Mutating a nanobody at its interface with chromosomal protein MC1

The target was chromosomal protein MC1 from the DPANN group, or possibly one domain of it: MVKKFYIIRSGKNPKNSKDTEHVFTGASPRQAALKAAKRGYTNFMFRERGRRNSDGTVTIHVFKGSWKLVKYPRENKPSWLPDKIRMPVVKKVQTARVEEI

The starting binder was a nanobody of 116 residues: EVQLVESGGGLVQAGGSLRLFCAASGFTLENYYMAWLRQAPGKRREWVALINDDGKTYYADSVKDRFTISRDNAKNTVSLQMNSLKPEDTAIYFCARIESEGYGLWGQGTQVTVSS

The site comprised a helical stretch of the target (R30, Q31, L34, K35 and K38), strand residues W67 to L69 and I85 to V89, and loop residues from V70 to P82. Both chains are numbered sequentially, without an antibody numbering scheme, and all mutations were in the binder. Every structure and every effect on binding described here came from computation, and none from experiment. Each step was made on, and compared with, the best design up to that point, called the working design.

The first step was D53V + D54E in CDR2. The old aspartates had no assignable contacts, because the starting nanobody could not be placed on the target with confidence. The pair improved predicted binding and became the working design. V53 lay against the target's K38, W67 and P88, while E54 formed a salt bridge with its R86. A nonpolar side chain plausibly suited that patch, and the longer acid may have reached the arginine more easily, but their contributions could not be separated.

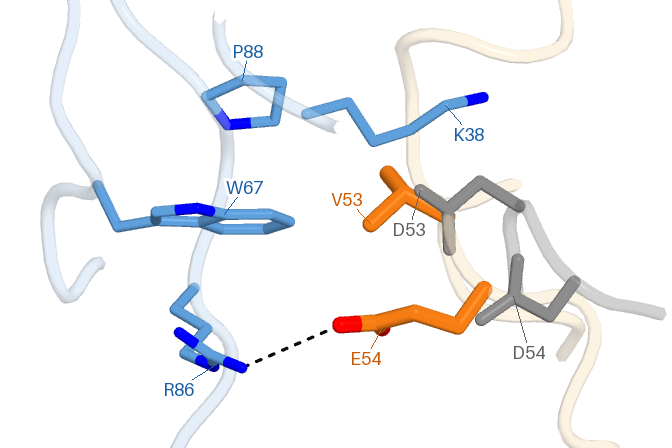
D53V + D54E near target K38, W67, R86 and P88, with old side chains in gray, new ones in orange and target residues in blue. In every panel, a dashed line is a polar contact in that particular model; a bond that most other predictions lack is treated as absent in the text.

Next came N31V in CDR1, where the asparagine hydrogen-bonded to the target's Q31, including its backbone, and rested on L34. Swapped into the working design, valine boosted modelled binding and was kept. It packed against target L34, K35, K38 and P88, and binder T28 gained contact with K35. Broader nonpolar packing apparently outweighed the loss of the hydrogen bonds, of binder E30's salt bridge to K35 and of binder V53's contact with K38.

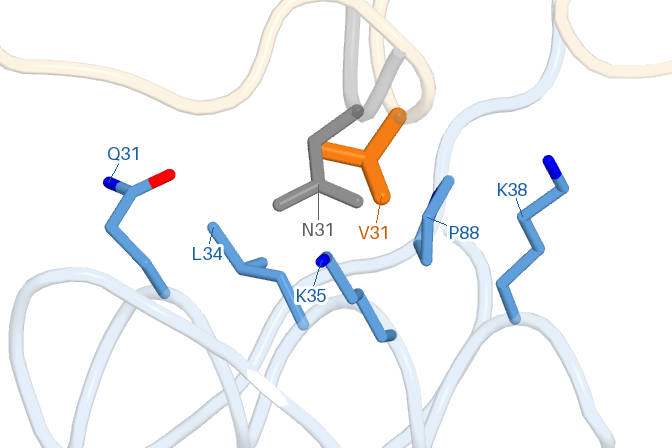
N31V with target Q31, L34, K35, K38 and P88.

Y58T replaced a CDR2 tyrosine that lay against the target's W80 and P82. The calculation placed it below the working design. Threonine reached only W80, and binder V31 lost target K38. The short side chain probably could not cover the loop as the ring had.

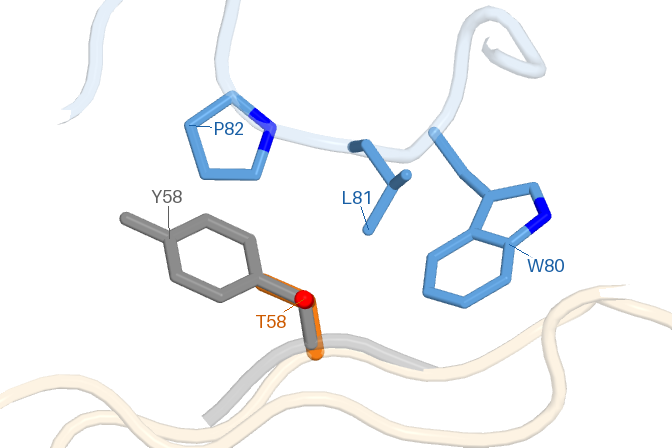
Y58T with target W80, L81 and P82.

Y33F + I98V altered CDR1 and CDR3 together. Y33 had packed against target I85 and M87 and hydrogen-bonded to the backbone of R86, while I98 contacted target P73. With the pair introduced, predicted affinity fell. F33 kept the packing without the hydrogen bond, and V98 only grazed target V70 and M87. Binder V31 and L50 also lost target P88 and P82, respectively. Either mutation could have been responsible, since both removed contacts.

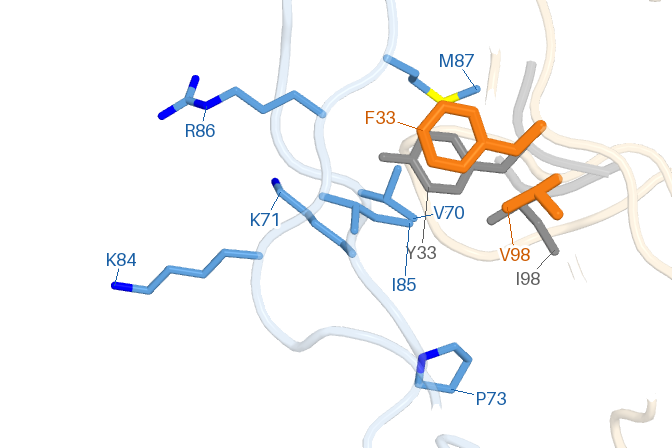
Y33F + I98V with target V70, K71, P73 and K84 to M87.

L50F enlarged a CDR2 residue that sat against the target's L81 and P82. Were the binder to take it on, the expected result would be a loss of binding. Phenylalanine exchanged P82 for target I85, binder Y33 gained packing against target R86, and binder V31 lost target P88. The rigid ring may have fitted this space less well and shifted its neighbours.

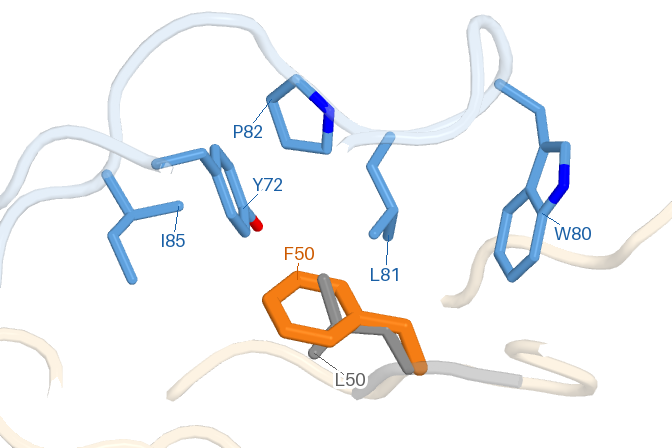
L50F with target Y72, W80, L81, P82 and I85.

In Y32E + Y59F, the first tyrosine had rested on target M87 and the second had only brushed target W80. This combination impaired computed binding. E32 scarcely reached M87, and F59 remained peripheral. Binder E30 regained its salt bridge to target K35, but binder T28 and L50 lost packing. Replacing a ring with a charge beside methionine was the likelier cost, although it was not tested alone.

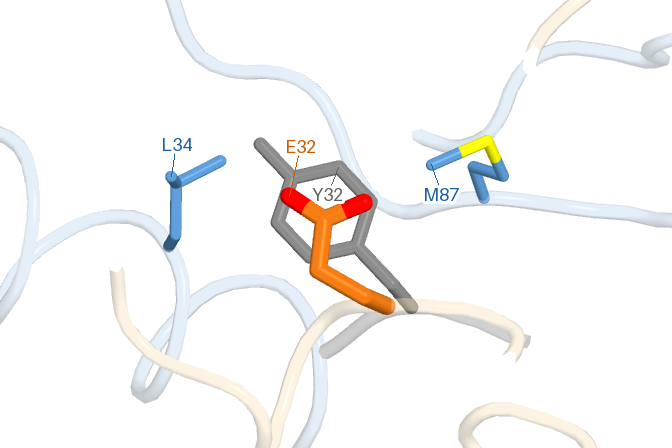
Y32E with target L34 and M87.

Y32W + Y58R changed the tyrosines that contacted target M87 and the target's W80 and P82, respectively. Put into the working design, the pair weakened predicted binding. Both new side chains kept the same partners, so the contacts did not explain the decline.

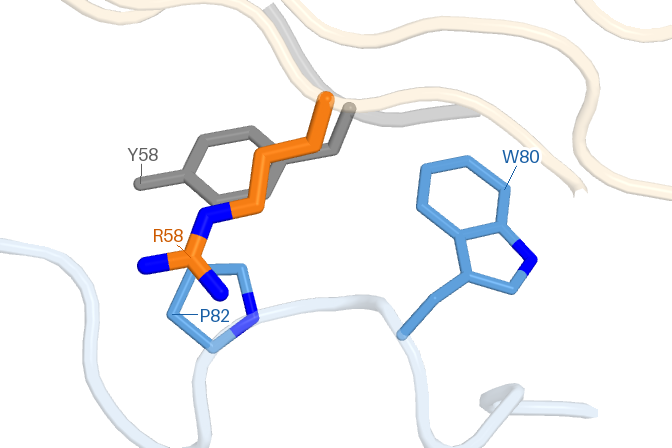
Y58R with target W80 and P82.

Y58G removed the side chain that covered target W80 and P82. It was computed to bind less well than the working design. Glycine barely met W80, binder V31 lost target K38 and P88, and the binder's N76 picked up the target's M1. These distant changes suggested that the ring helped to set the orientation of the whole nanobody.

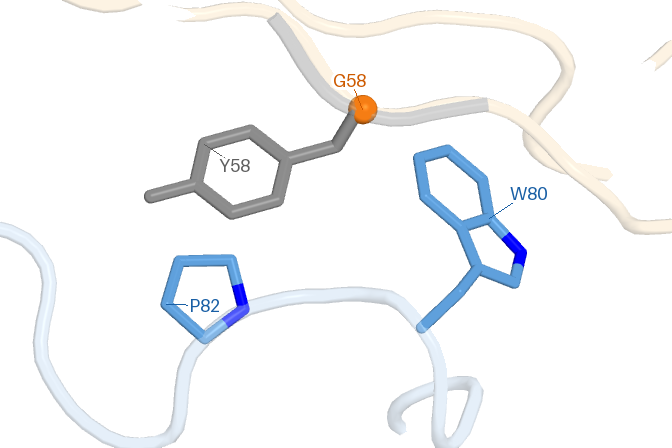
Y58G with target W80 and P82.

Y33L replaced the tyrosine that contacted target I85 and M87 and bonded to the R86 backbone. With leucine in place, predicted affinity rose, and the mutation was carried forward. L33 packed against target V70 and I85. Binder Y32 gained a hydrogen bond to target Q31 and contact with L34, and binder V53 recovered target K38, although binder T28 and V31 lost some contacts. The tyrosine's hydrogen bond thus appeared dispensable, and a smaller aliphatic group may have let CDR1 settle more favorably.

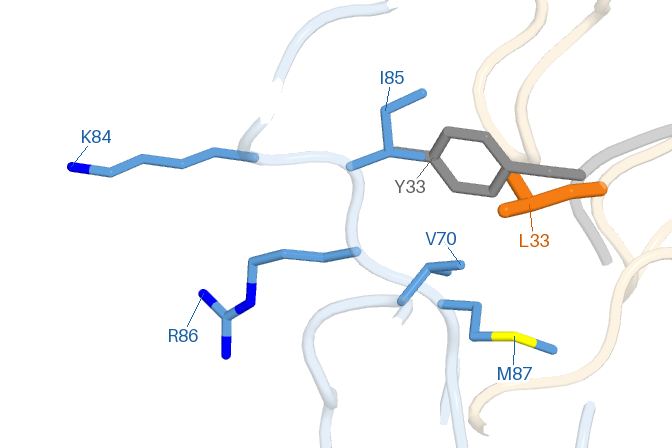
Y33L with target V70 and K84 to M87.

Y58R was then tried alone, again replacing the ring against target W80 and P82. The modelled consequence was a loss of binding. Arginine kept both partners, and hydrogen bonds appeared from binder T28 and V53 to target Q31 and K38. However, binder Y32 lost target L34 and M87, and binder L33 lost target V70. A flexible, charged chain could evidently reach the loop, but perhaps could not hold the same pose.

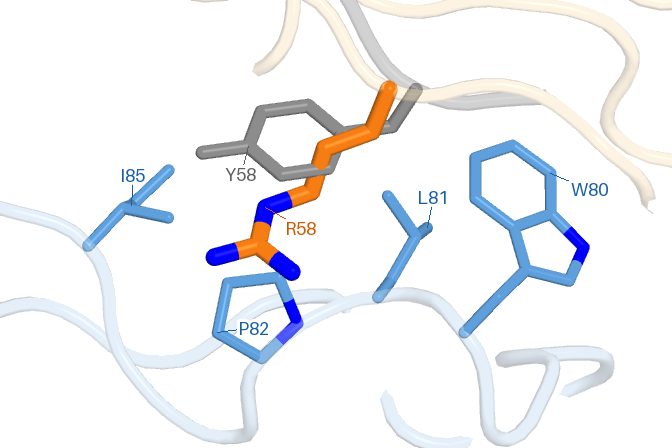
Y58R with target W80, L81, P82 and I85.

T28L + Y58S combined mutations in CDR1 and CDR2. T28 had contacted target K35 and made a backbone hydrogen bond to Q31, while Y58 covered target W80 and P82. The pair impaired predicted binding. L28 packed against target M1, Q31 and K35 without that bond, and S58 still met both loop residues. Binder E30 lost its salt bridge to target K38, and binder Y32 lost target Q31 and L34, suggesting a looser hold on the helix.

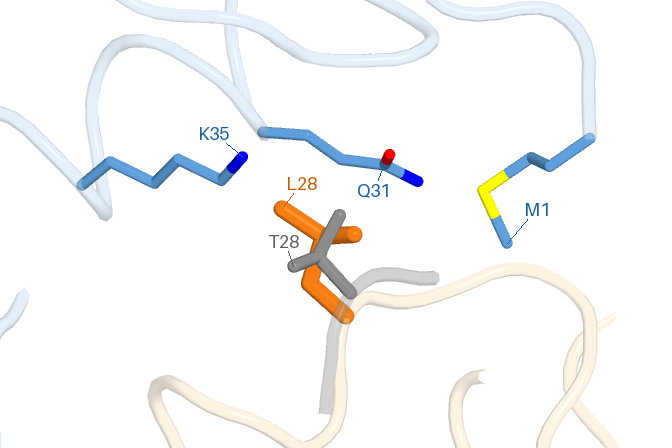
T28L with target M1, Q31 and K35.

S100R + G104K lay in CDR3. S100 had touched target M87 and formed a backbone-to-backbone hydrogen bond with K71, whereas G104 had no steady contact. Together the mutations boosted modelled binding, and both entered the working design. R100 kept the serine's interactions and added packing against target K68 and a hydrogen bond to the L69 backbone. K104 only skimmed target P73. The arginine's reach along the strand was the more plausible source of the gain, though neither mutation was isolated.

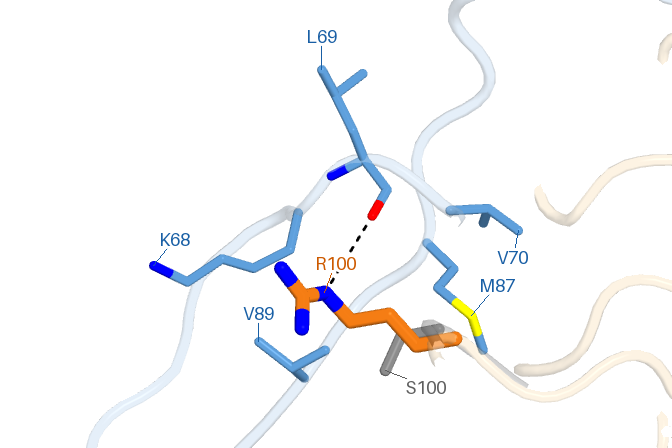
S100R with target K68, L69, V70, M87 and V89.

Y59L changed a CDR2 residue that only brushed target W80. The prediction put it about level with the working design, which was left as it was. Leucine was equally peripheral, so this position probably contributed little.

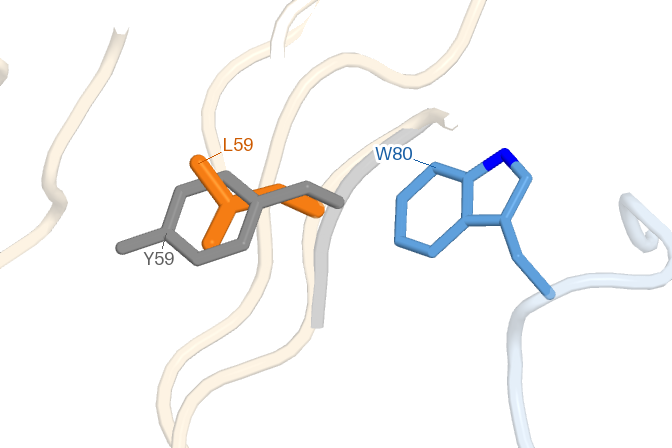
Y59L with target W80.

T28L + Y58S was applied again, now to a design in which T28 still met target Q31 and K35, and Y58 spanned target W80, L81 and P82. Predicted affinity fell sharply. L28 packed against Q31 and K35 without the backbone bond, S58 missed L81, and binder Y32 lost its hydrogen bond to Q31. A new bond from binder R44 to target N76 apparently did not make up for these losses.

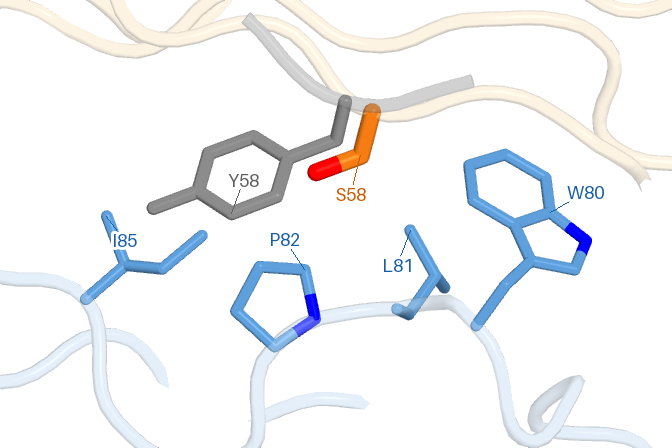
Y58S with target W80, L81, P82 and I85.

E101D shortened a CDR3 acid that barely reached target K71. It would be expected to leave binding essentially unchanged, and it was not adopted. D101 made only glancing contact with target K71 and P73. Neither acid formed a salt bridge, which probably explained the indifference.

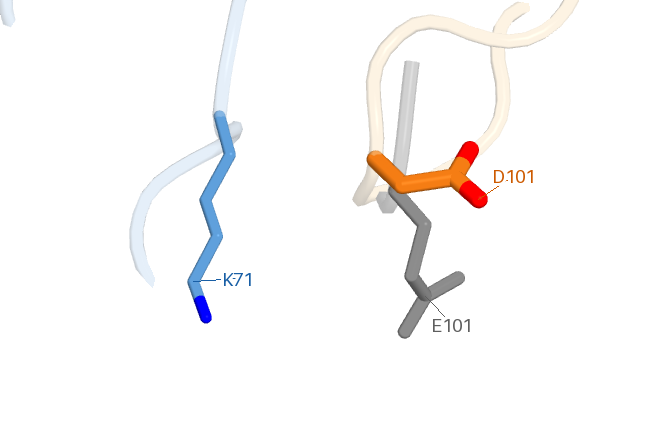
E101D with target K71.

Y58S was next examined alone, removing the ring from target W80, L81 and P82. It severely impaired computed binding. Serine retained only W80. This mutation was therefore sufficient for a large predicted loss without T28L, most likely because it left much of the nonpolar loop uncovered.

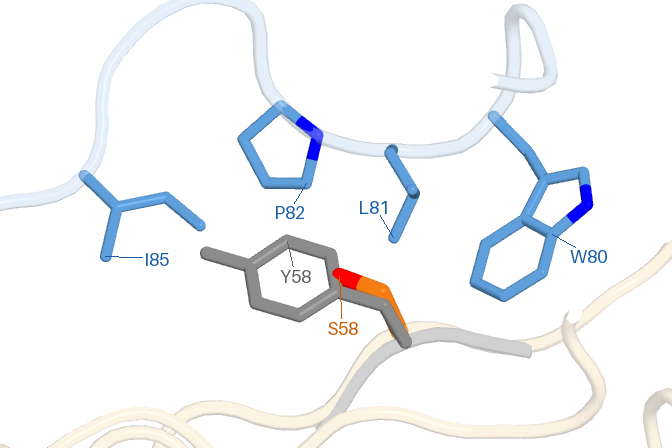
Y58S with target W80, L81, P82 and I85.

Y58S + E101D replaced both the ring on that loop and the glutamate at the edge of target K71. In the working design, the pair greatly reduced predicted binding. S58 again held only W80, D101 had no steady contact, and the binder's framework residue W47 lost its hydrogen bond to the backbone of target N76. The single mutations pointed to serine as the main cause.

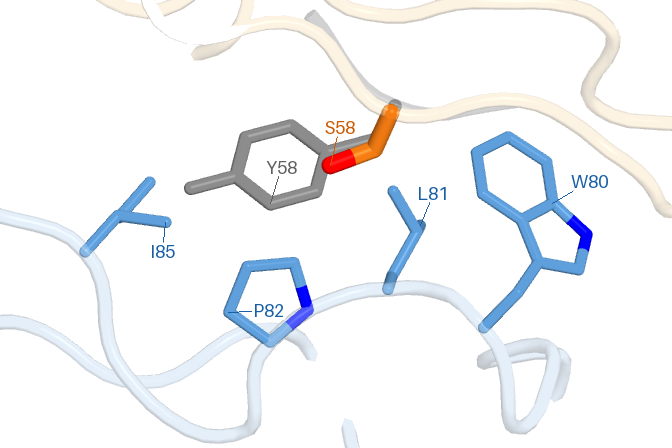
Y58S with target W80, L81, P82 and I85.

E30Y + V53Y introduced aromatic rings in CDR1 and CDR2. E30 had held target K38 through a salt bridge and a backbone hydrogen bond, and V53 had nestled among target K38, W67, M87 and P88. The calculation placed the pair far below the working design. The nanobody could no longer be positioned reliably, so new contacts could not be assigned. Loss of the charge pair and crowding at position 53 were both possible reasons.

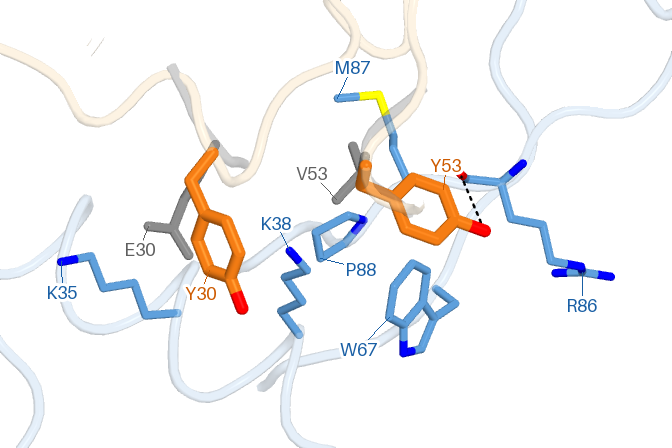
E30Y + V53Y with target K35, K38, W67, R86, M87 and P88.

L33R + E54D altered the leucine against target V70 and I85 and the glutamate that touched target W67 and paired with R86. With both introduced, predicted affinity dropped steeply. R33 contacted target Y72, I85 and M87 but not V70, and D54 kept W67 without the salt bridge. Binder V53 also lost W67, and CDR1 rearranged its contacts with the helix. A charge in nonpolar surroundings and an acid too short for R86 may each have contributed.

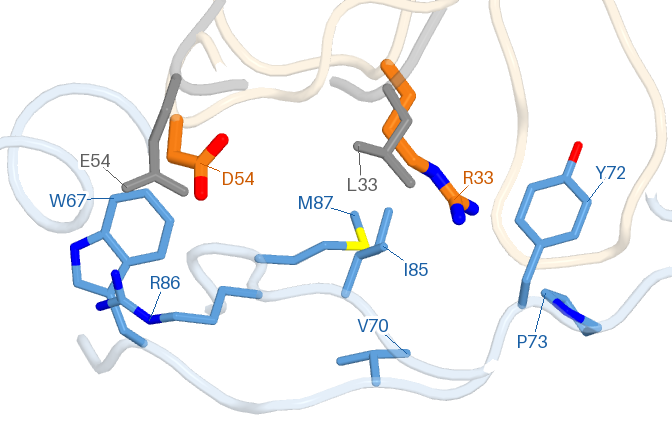
L33R + E54D with target W67, V70, Y72, P73 and I85 to M87.

The best design overall carried N31V + Y33L + D53V + D54E + S100R + G104K. It was predicted to bind far better than the starting nanobody, and its interface was modelled with confidence. Its sequence was: EVQLVESGGGLVQAGGSLRLFCAASGFTLEVYLMAWLRQAPGKRREWVALINVEGKTYYADSVKDRFTISRDNAKNTVSLQMNSLKPEDTAIYFCARIEREGYKLWGQGTQVTVSS

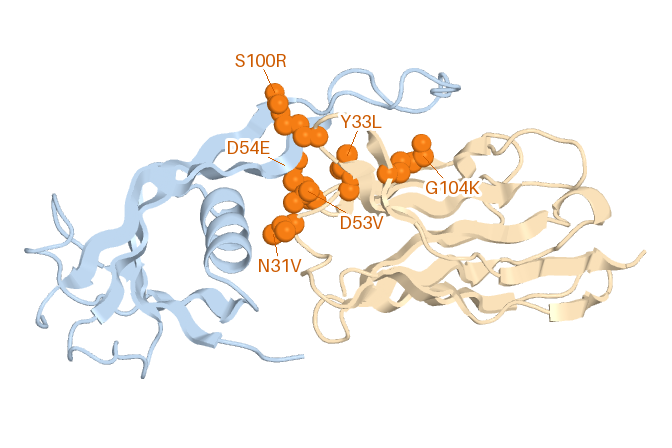
The final complex, with the target in pale blue, the binder in pale orange and side chains that differ from the start as orange spheres.

Taken together, the predictions favored a binder that covered the target's nonpolar surfaces with closely sized side chains. On the target's W80, L81 and P82, they favored the ring of binder Y58, which outperformed threonine, glycine, arginine and serine. Binder L50 and the framework residues W47 and A60, the latter two never varied, completed the cover of that loop. Compact aliphatic residues were preferred at binder position 31, against target L34 and K35, and at position 33, against target V70 and I85. Valine at position 53, beside target K38, W67, M87 and P88, belonged to the same pattern, although it was only tested alongside other mutations.

Polar contacts complemented this packing, with support drawn largely from paired mutations. The favored design set binder E30 against target K38 and binder E54 against target R86, while binder T28 and Y32 hydrogen-bonded to target Q31. In CDR3, the long side chain of R100 reached target K68 and L69, and the backbones of R100 and G102 paired with that of target K71. Binder positions 59 and 101 tolerated the substitutions tried. The predictions argued most clearly against giving up Y58 or enlarging L50 to phenylalanine, and more tentatively against charges at positions 32 and 33, tyrosines at 30 and 53, or a shorter acid at 54.